# Nanobody variants against cytidine deaminase

The target was cytidine deaminase from the Terrabacteria group.

Target sequence: MSGHLDEALIAVAQRAREHAYAPYSGYAVGAAVRTRSGRVFTGCNVENASYGATVCAERVALWKAVSEGERDFEAIAVVTLNGGSPCGPCRQVMAEFAPDMRVIIADVHGNARVTTVRELLPDRFKPEDVMGEEM

Starting nanobody, numbered sequentially rather than by an antibody scheme: EVQLVESGGGVVQPGGSLRLSCAASGSISSILLLLWYRQAAGIERELIATITSGGTKSYVDSVKGRFTISRDNSENTMYLQMNSLRAEDTGLYYCAAQKDIYTGGEMYWGQGTLVTVSS

Folding the sequences together gives this model.
């Protein structure tokens, strides 16, 4: 089994967190996703006065990677002040592309725990649930 | 644009050491991530070590404790010190660079240097 390379991914995510726009919650989040090809994409949360328009760091990172043609993901690191878990919409977006991806949840003090997308969102809403065959 | 050239590969006995170098054509001080990969015959290229611009190092389990990645920004060079080499470490070793986080992770690659561990 190959190693996990978690430390550098966390460090990149923590650097991305510095760019967070979180005036309403004060809760800055950074994320970094590593693709199978070895590329790393980052994101930070960008809040909006209309809270439904807020975008989580994880979604910024994943959507940047997808918009560059990457579809295979190995790991994502998420860094917050207190090691908070990804929100529901971010779990759904992660599950769309990478249900078996490692999710590294870290705080700014060097504490981290590892899970998978599948563990975070069991019984997810799947593409098959909306893909019907016309009869 | 960054050009990377590896050197320092060769033939070594099990238990031996080698130091690989990766020389860059330009400044590495602003490069986000410097990386070492290896590729054994018939196997996909494997990422084995990384170092960030801030100096954070990261390794796969199979080389942790035996290999050390480092960077010397004044010489525009990255290194991989390989100790306690084993036959399974044989392969073509590539250095790589990811310039910054804002450009979507574009990778620049060296051409590789061969390491053979045999008795």
């Amino acid at each position: 089994m190959s190693g996990h390379l978690d430390e550098a991914l966390i460090a990149v995510a923590q650097r991305a967190r510095e760019h967070a726009y979180a005036p309403y919650s004060g809760y800055a989040v950074g994320a970094a996703v590593r693709t199978r090809s070895g590329r790393v994409f980052t994101g930070c949360n960008v809040e909006n006065a209309s809270y439904g328009a807020t975008v989580c760091a994880e979604r910024v990172a994943l959507w940047k990677a997808v918009s560059e043609g990457e579809r295979d993901f190995e790991a994502i690191a998420v860094v917050t002040l207190n090691g908070g878990s990804p929100c529901g919409p971010c779990r759904q977006v992660m599950a769309e592309f990478a249900p078996d991806m490692r999710v590294i949840i870290a705080d700014v003090h060097g504490n981290a725990r590892v899970t998978t997308v599948r563990e975070l969102l069991p019984d997810r809403f799947k593409p098959e649930d909306v893909m019907g065959e016309e009869m | 644009e960054v050009q990377l050239v590896e050197s320092g590969g060769g033939v070594v006995q099990p238990g031996g050491s080698l130091r690989l170098s990766c020389a860059a054509s330009g400044s590495i001080s602003s490069i986000l991530l410097l990386l070492w990969y290896r590729q054994a015959a018939g196997i996909e290229r494997e990422l084995i070590a990384t170092i960030t611009s801030g100096g954070t190092k990261s390794y796969v389990d199979s080389v942790k404790g035996r290999f050390t990645i480092s960077r010397d920004n004044s010489e525009n060079t990255m290194y991989l010190q390989m100790n306690s080499l084993r036959a399974e470490d044989t392969g073509l070793y590539y250095c790589a660079a990811q310039k910054d986080i804002y450009t979507g992770g574009e990778m620049y690659w060296g051409q590789g240097t061969l390491v053979t561990v045999s008795s």

All structures and binding outcomes described here came from prediction, and none was measured.

1. For the Gly104→Phe variant, predicted affinity declined relative to the starting design, which served as the first reference. Gly104, in the binder's CDR3, had made a hydrogen bond through its backbone to target Arg39. With Phe there, the nanobody could not be placed reliably on the target. A bulky, rigid ring may have been hard to accommodate where the loop ran so close to the target surface. The swap was dropped.

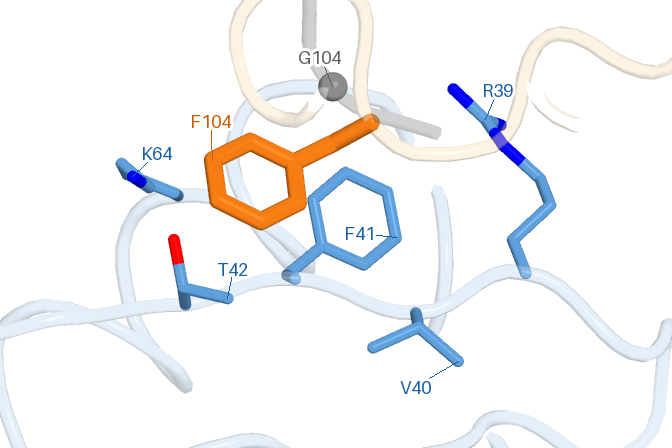
Gly104→Phe laid onto the reference pose, with the old side chain in gray, the new one in orange, and target Arg39, Val40, Phe41, Thr42 and Lys64 in blue. The close-ups each come from a single predicted structure, whose polar contacts are dashed; the text follows the consensus of the predictions, so the two can differ.

2. Predicted binding to the target under Leu33→Asp was impaired. In the reference, Leu33 of CDR1 rested against Val40 on a target strand, whereas the variant had no dependable binding pose. Asp is shorter than Leu and charged, so it probably gave up a hydrophobic contact while putting a carboxylate beside a nonpolar side chain. Leu33 was kept.

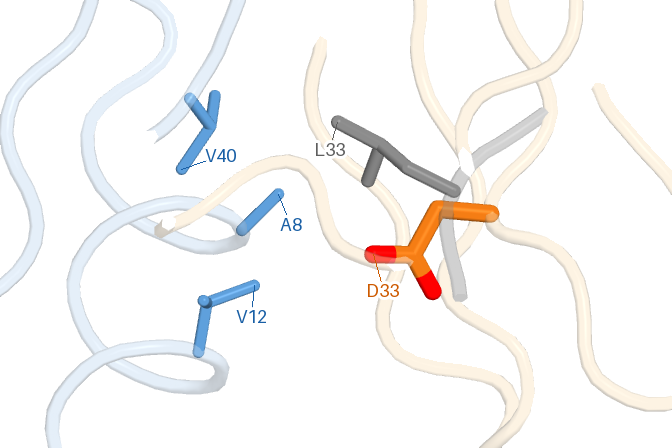
Leu33→Asp laid onto the reference pose, with target Ala8, Val12 and Val40.

3. Gly104→Arg in the binder was expected to lower affinity for the target. No convincing complex emerged, so the fate of the backbone hydrogen bond to target Arg39 could not be followed. A positive charge near that arginine may have been unfavorable, but the similar result with neutral Phe suggested bulk as the shared problem. The reference was unchanged.

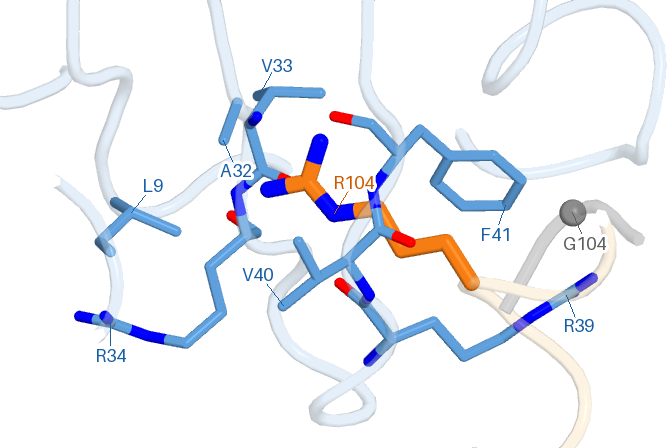
Gly104→Arg laid onto the reference pose, with target residues including Arg34, Arg39, Val40 and Phe41.

4. The binder was altered by Ser58→Asn, and its modelled grip on the target loosened. Ser58, in CDR2, had lain against target Leu5 and hydrogen-bonded to target Glu7. The variant's position on the target was uncertain. Asn can also form hydrogen bonds, so its greater size and different geometry seemed the likelier difficulty at the start of this target helix. Ser58 stayed.

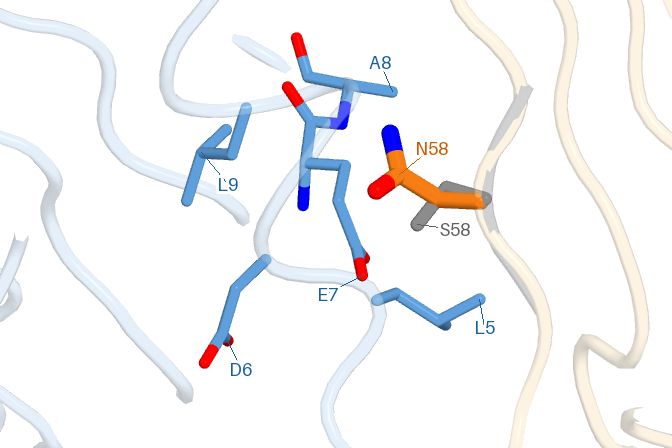
Ser58→Asn laid onto the reference pose, with target Leu5 through Leu9.

5. For the Leu33→Phe variant, computed affinity declined. Leu33 had contacted target Val40, and although Phe kept the position hydrophobic, it yielded no trustworthy pose. Together with the Asp result, this suggested that the site depended on shape as well as nonpolar character, with a flexible aliphatic chain fitting better than a flat ring. The swap was set aside.

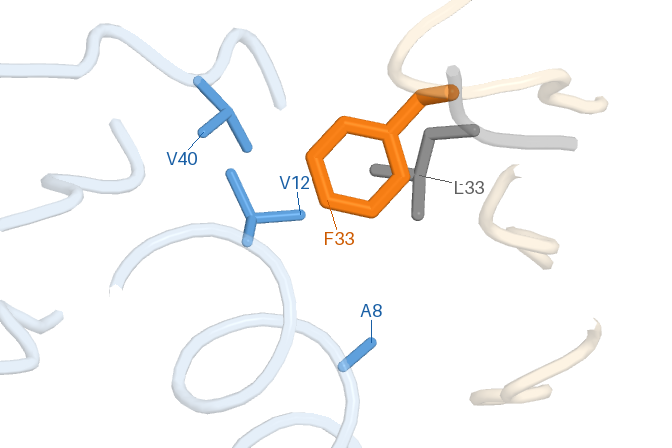
Leu33→Phe, with target Ala8, Val12 and Val40.

6. Predicted binding under Lys57→Ala was improved. This CDR2 residue only grazed target Glu7, whether as Lys or as Ala. The contacts that changed were in the binder's framework: Tyr37 gained a hydrogen bond to the backbone of target Ser37, while Glu44 lost its salt bridge with target Arg36. Removing the long side chain may have let the nanobody settle a little differently, but the local contacts did not explain the gain. This variant became the reference.

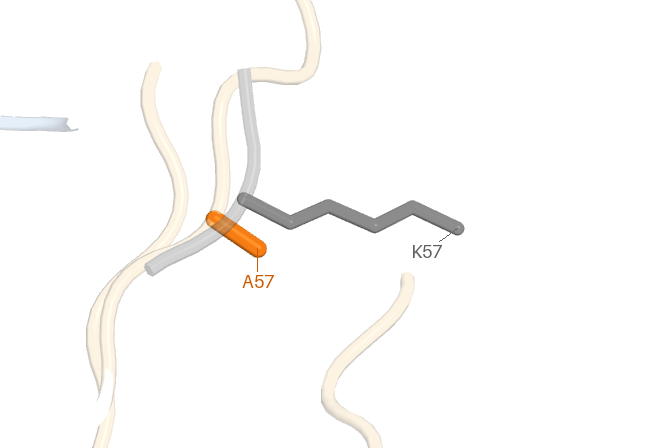
Lys57→Ala, with no target residue near enough to be drawn.

7. Thr52→Lys in the binder was expected to lower affinity sharply. Thr52 of CDR2 had sat against Ala8 on the target helix, and with Lys no reliable complex was obtained. Alanine's small side chain lets a partner approach a helix closely, which probably left little room for a long residue whose charge needs water or a counter-ion. Thr52 was retained.

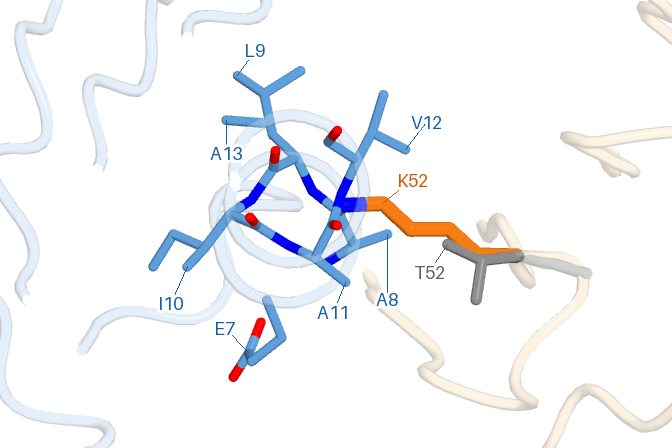
Thr52→Lys laid onto the reference pose, with target Glu7 through Ala13.

8. The binder was altered by Gln98→Tyr, which greatly loosened its predicted grip. Gln98, in CDR3, had packed against target Arg39 and Val40 and made a hydrogen bond to the Val40 backbone. The variant could not be positioned with confidence. A slender, amide-tipped side chain is well suited to reaching the backbone of a strand, and the Tyr ring probably could not reproduce that geometry. The swap was not carried forward.

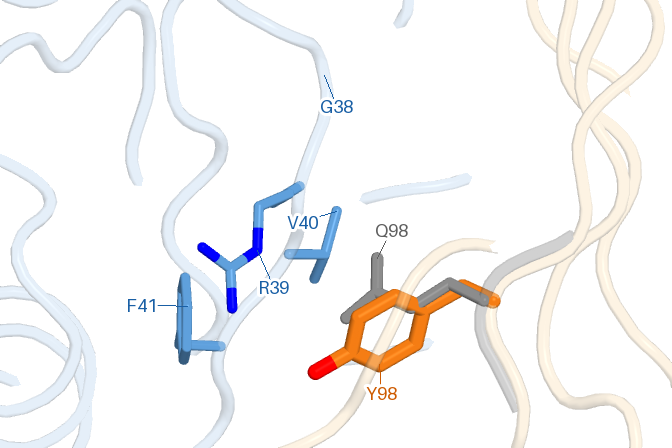
Gln98→Tyr laid onto the reference pose, with target Gly38, Arg39, Val40 and Phe41.

9. For the Gly104→Asn variant, predicted affinity held about steady. Asn kept the backbone hydrogen bond to target Arg39 and added a contact with target Glu68. Elsewhere in the binder, Glu44 regained its salt bridge with target Arg36 and Tyr102 came against target His19, while Gln98 lost its packing against target Arg39. Position 104 thus appeared to have room for a modest polar side chain, though the added contacts brought no clear advantage. The reference kept Gly104.

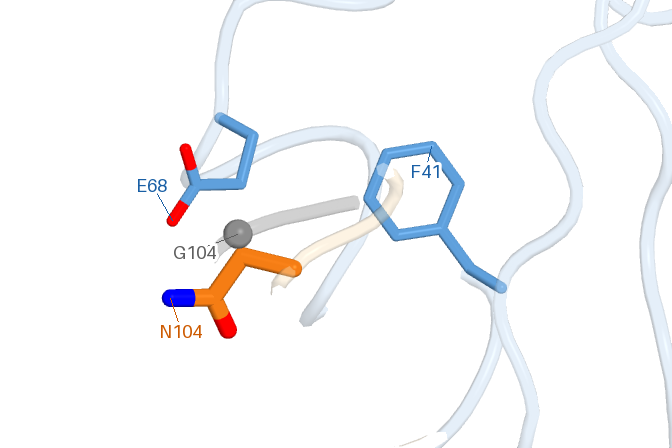
Gly104→Asn, with target Phe41 and Glu68.

10. Modelled binding under Ala57→Thr was impaired. Like Ala, and Lys before it, Thr made only marginal contact with target Glu7, but the neighboring binder residue Ser58 no longer packed against target Ala8. Since Ala outranked both larger residues, position 57 may have acted indirectly, through the way CDR2 sat against the helix. Ala57 remained.

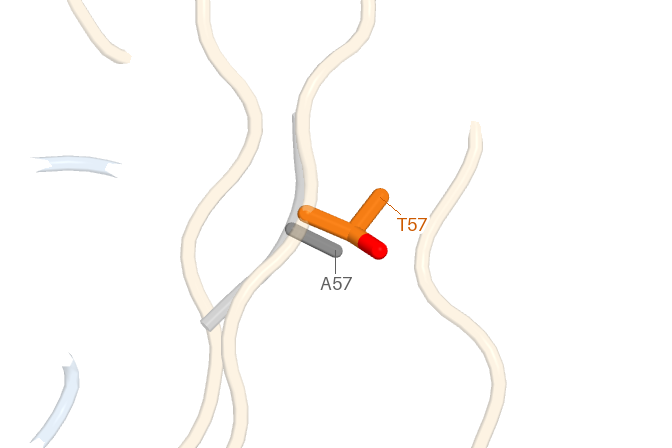
Ala57→Thr, with no target residue within drawing distance.

11. Thr56→Val in the binder was expected to raise affinity for the target. Both side chains lay against target Glu7 and Ala11 from this CDR2 position. Val has nearly the shape of Thr, with a methyl in place of the hydroxyl, and plausibly made a better match for Ala11 and the aliphatic part of Glu7. Binder Ser58 meanwhile lost its hydrogen bonds to target Glu7 and to the backbones of Glu7 and Ala8, and packed against Glu7 instead. Those bonds were apparently dispensable in this setting. The variant, carrying Val56 and Ala57, became the reference.

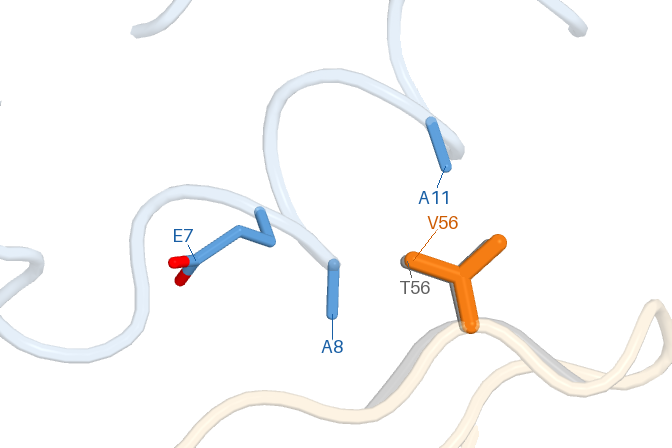
Thr56→Val, with target Glu7, Ala8 and Ala11.

12. The binder was altered by Ile101→Asp, and its computed grip on the target tightened. Ile101 of CDR3 had simply leaned on target Thr42. Asp hydrogen-bonded to both the side chain and the backbone of Thr42, packed against target Phe41 and formed a salt bridge with target Lys64. This patch offered hydrogen-bond donors and a positive charge that a hydrocarbon side chain could not use, which probably accounted for the gain. Asp101 joined Val56 and Ala57 in the new reference.

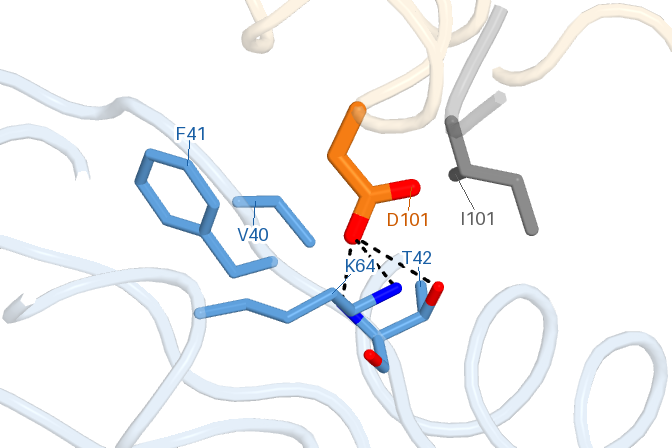
Ile101→Asp, with target Val40, Phe41, Thr42 and Lys64.

13. For the Asp101→Leu variant, predicted affinity declined steeply. Leu only rested against target Thr42, much as Ile had. Both hydrogen bonds were gone, as were the contact with target Phe41 and the salt bridge with target Lys64, and binder Leu32 also lost contact with target Val40. Because Leu branches at the same carbon as Asp, the result pointed to the carboxylate, more than the shape, as the useful feature. Asp101 was kept.

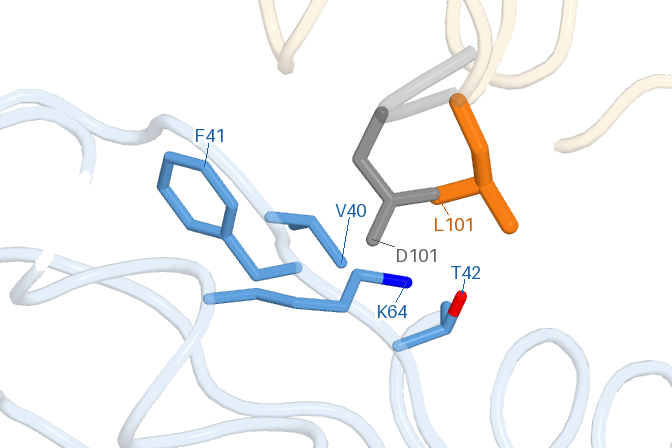
Asp101→Leu, with target Val40, Phe41, Thr42 and Lys64.

14. Predicted binding under Ser58→Val was severely impaired. In the reference, Ser58 was nestled among target Leu5, Glu7 and Ala8, whereas the variant gave no credible pose. Polar Asn and nonpolar Val had both ranked below Ser, so limited space was the simplest common explanation. The reference stood.

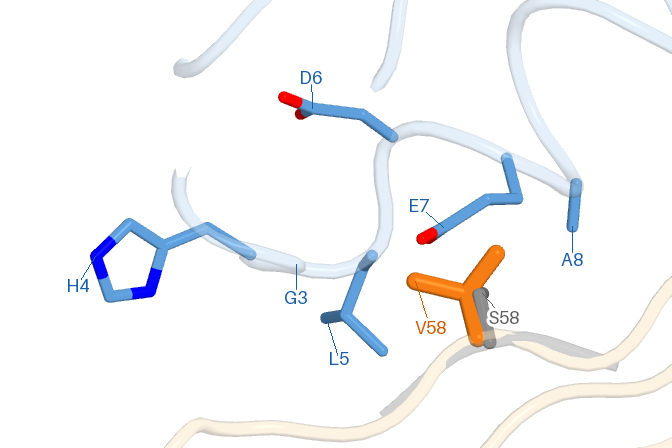
Ser58→Val laid onto the reference pose, with target Gly3 through Ala8.

15. Gln98→Leu in the binder was expected to lower affinity by a wide margin. Gln98 had contacted target Arg39 and Val40, but the variant's placement was too uncertain for its contacts to be read. The Leu side chain cannot hydrogen-bond to the Val40 backbone. Along with the Tyr result, this suggested that the position relied on an amide held at a suitable distance from the strand. Gln98 stayed.

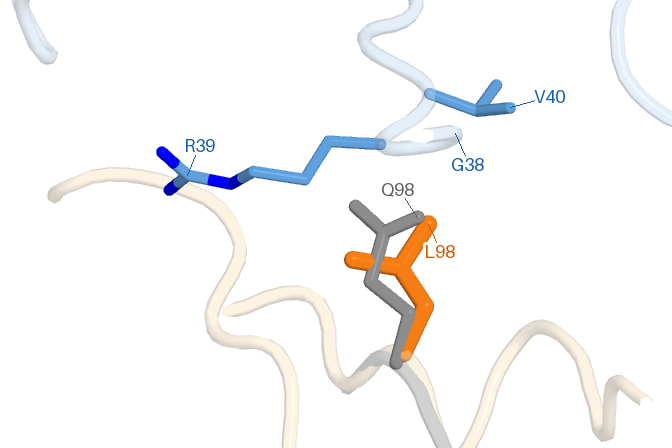
Gln98→Leu laid onto the reference pose, with target Gly38, Arg39 and Val40.

The best design of the series was variant 12, carrying Thr56→Val + Lys57→Ala + Ile101→Asp. Its predicted binding was far better than that of the starting nanobody, and its interface was modelled with moderate confidence.

Final sequence: EVQLVESGGGVVQPGGSLRLSCAASGSISSILLLLWYRQAAGIERELIATITSGGVASYVDSVKGRFTISRDNSENTMYLQMNSLRAEDTGLYYCAAQKDDYTGGEMYWGQGTLVTVSS

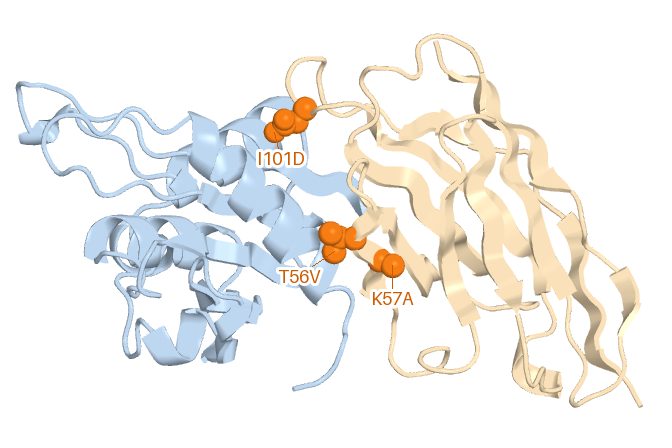
The whole final complex, with the target in pale blue, the binder in pale orange and the side chains of Thr56→Val + Lys57→Ala + Ile101→Asp as orange spheres.

Overall, the predictions favored a binder that met two parts of the target with different chemistry. Along the target's N-terminal loop and helix, from Leu5 to Arg15, they favored compact CDR2 side chains: Thr at 52, nonpolar Val at 56, Ser at 58, and Ala at 57 despite its minimal contact. In CDR1, aliphatic Leu33 was preferred against target Val40. The final model also had binder Ser53 hydrogen-bonded to target Arg15, binder Leu47 and Val60 against target Leu5, and salt bridges from binder Glu44 and Lys64 to target Arg36 and Glu7, respectively, though no swap tested these.

Along the target strand from Arg39 to Thr42, the predictions favored well-placed polar groups in CDR3. These were Gln98 for the backbone of target Val40, Asp101 for target Thr42 and nearby Lys64, and the backbone of Gly or Asn at 104 for target Arg39. They argued against Asp or Phe at 33, Lys at 52, the larger residues tried at 57 and 58, Tyr or Leu at 98, aliphatic side chains at 101, and bulky ones at 104.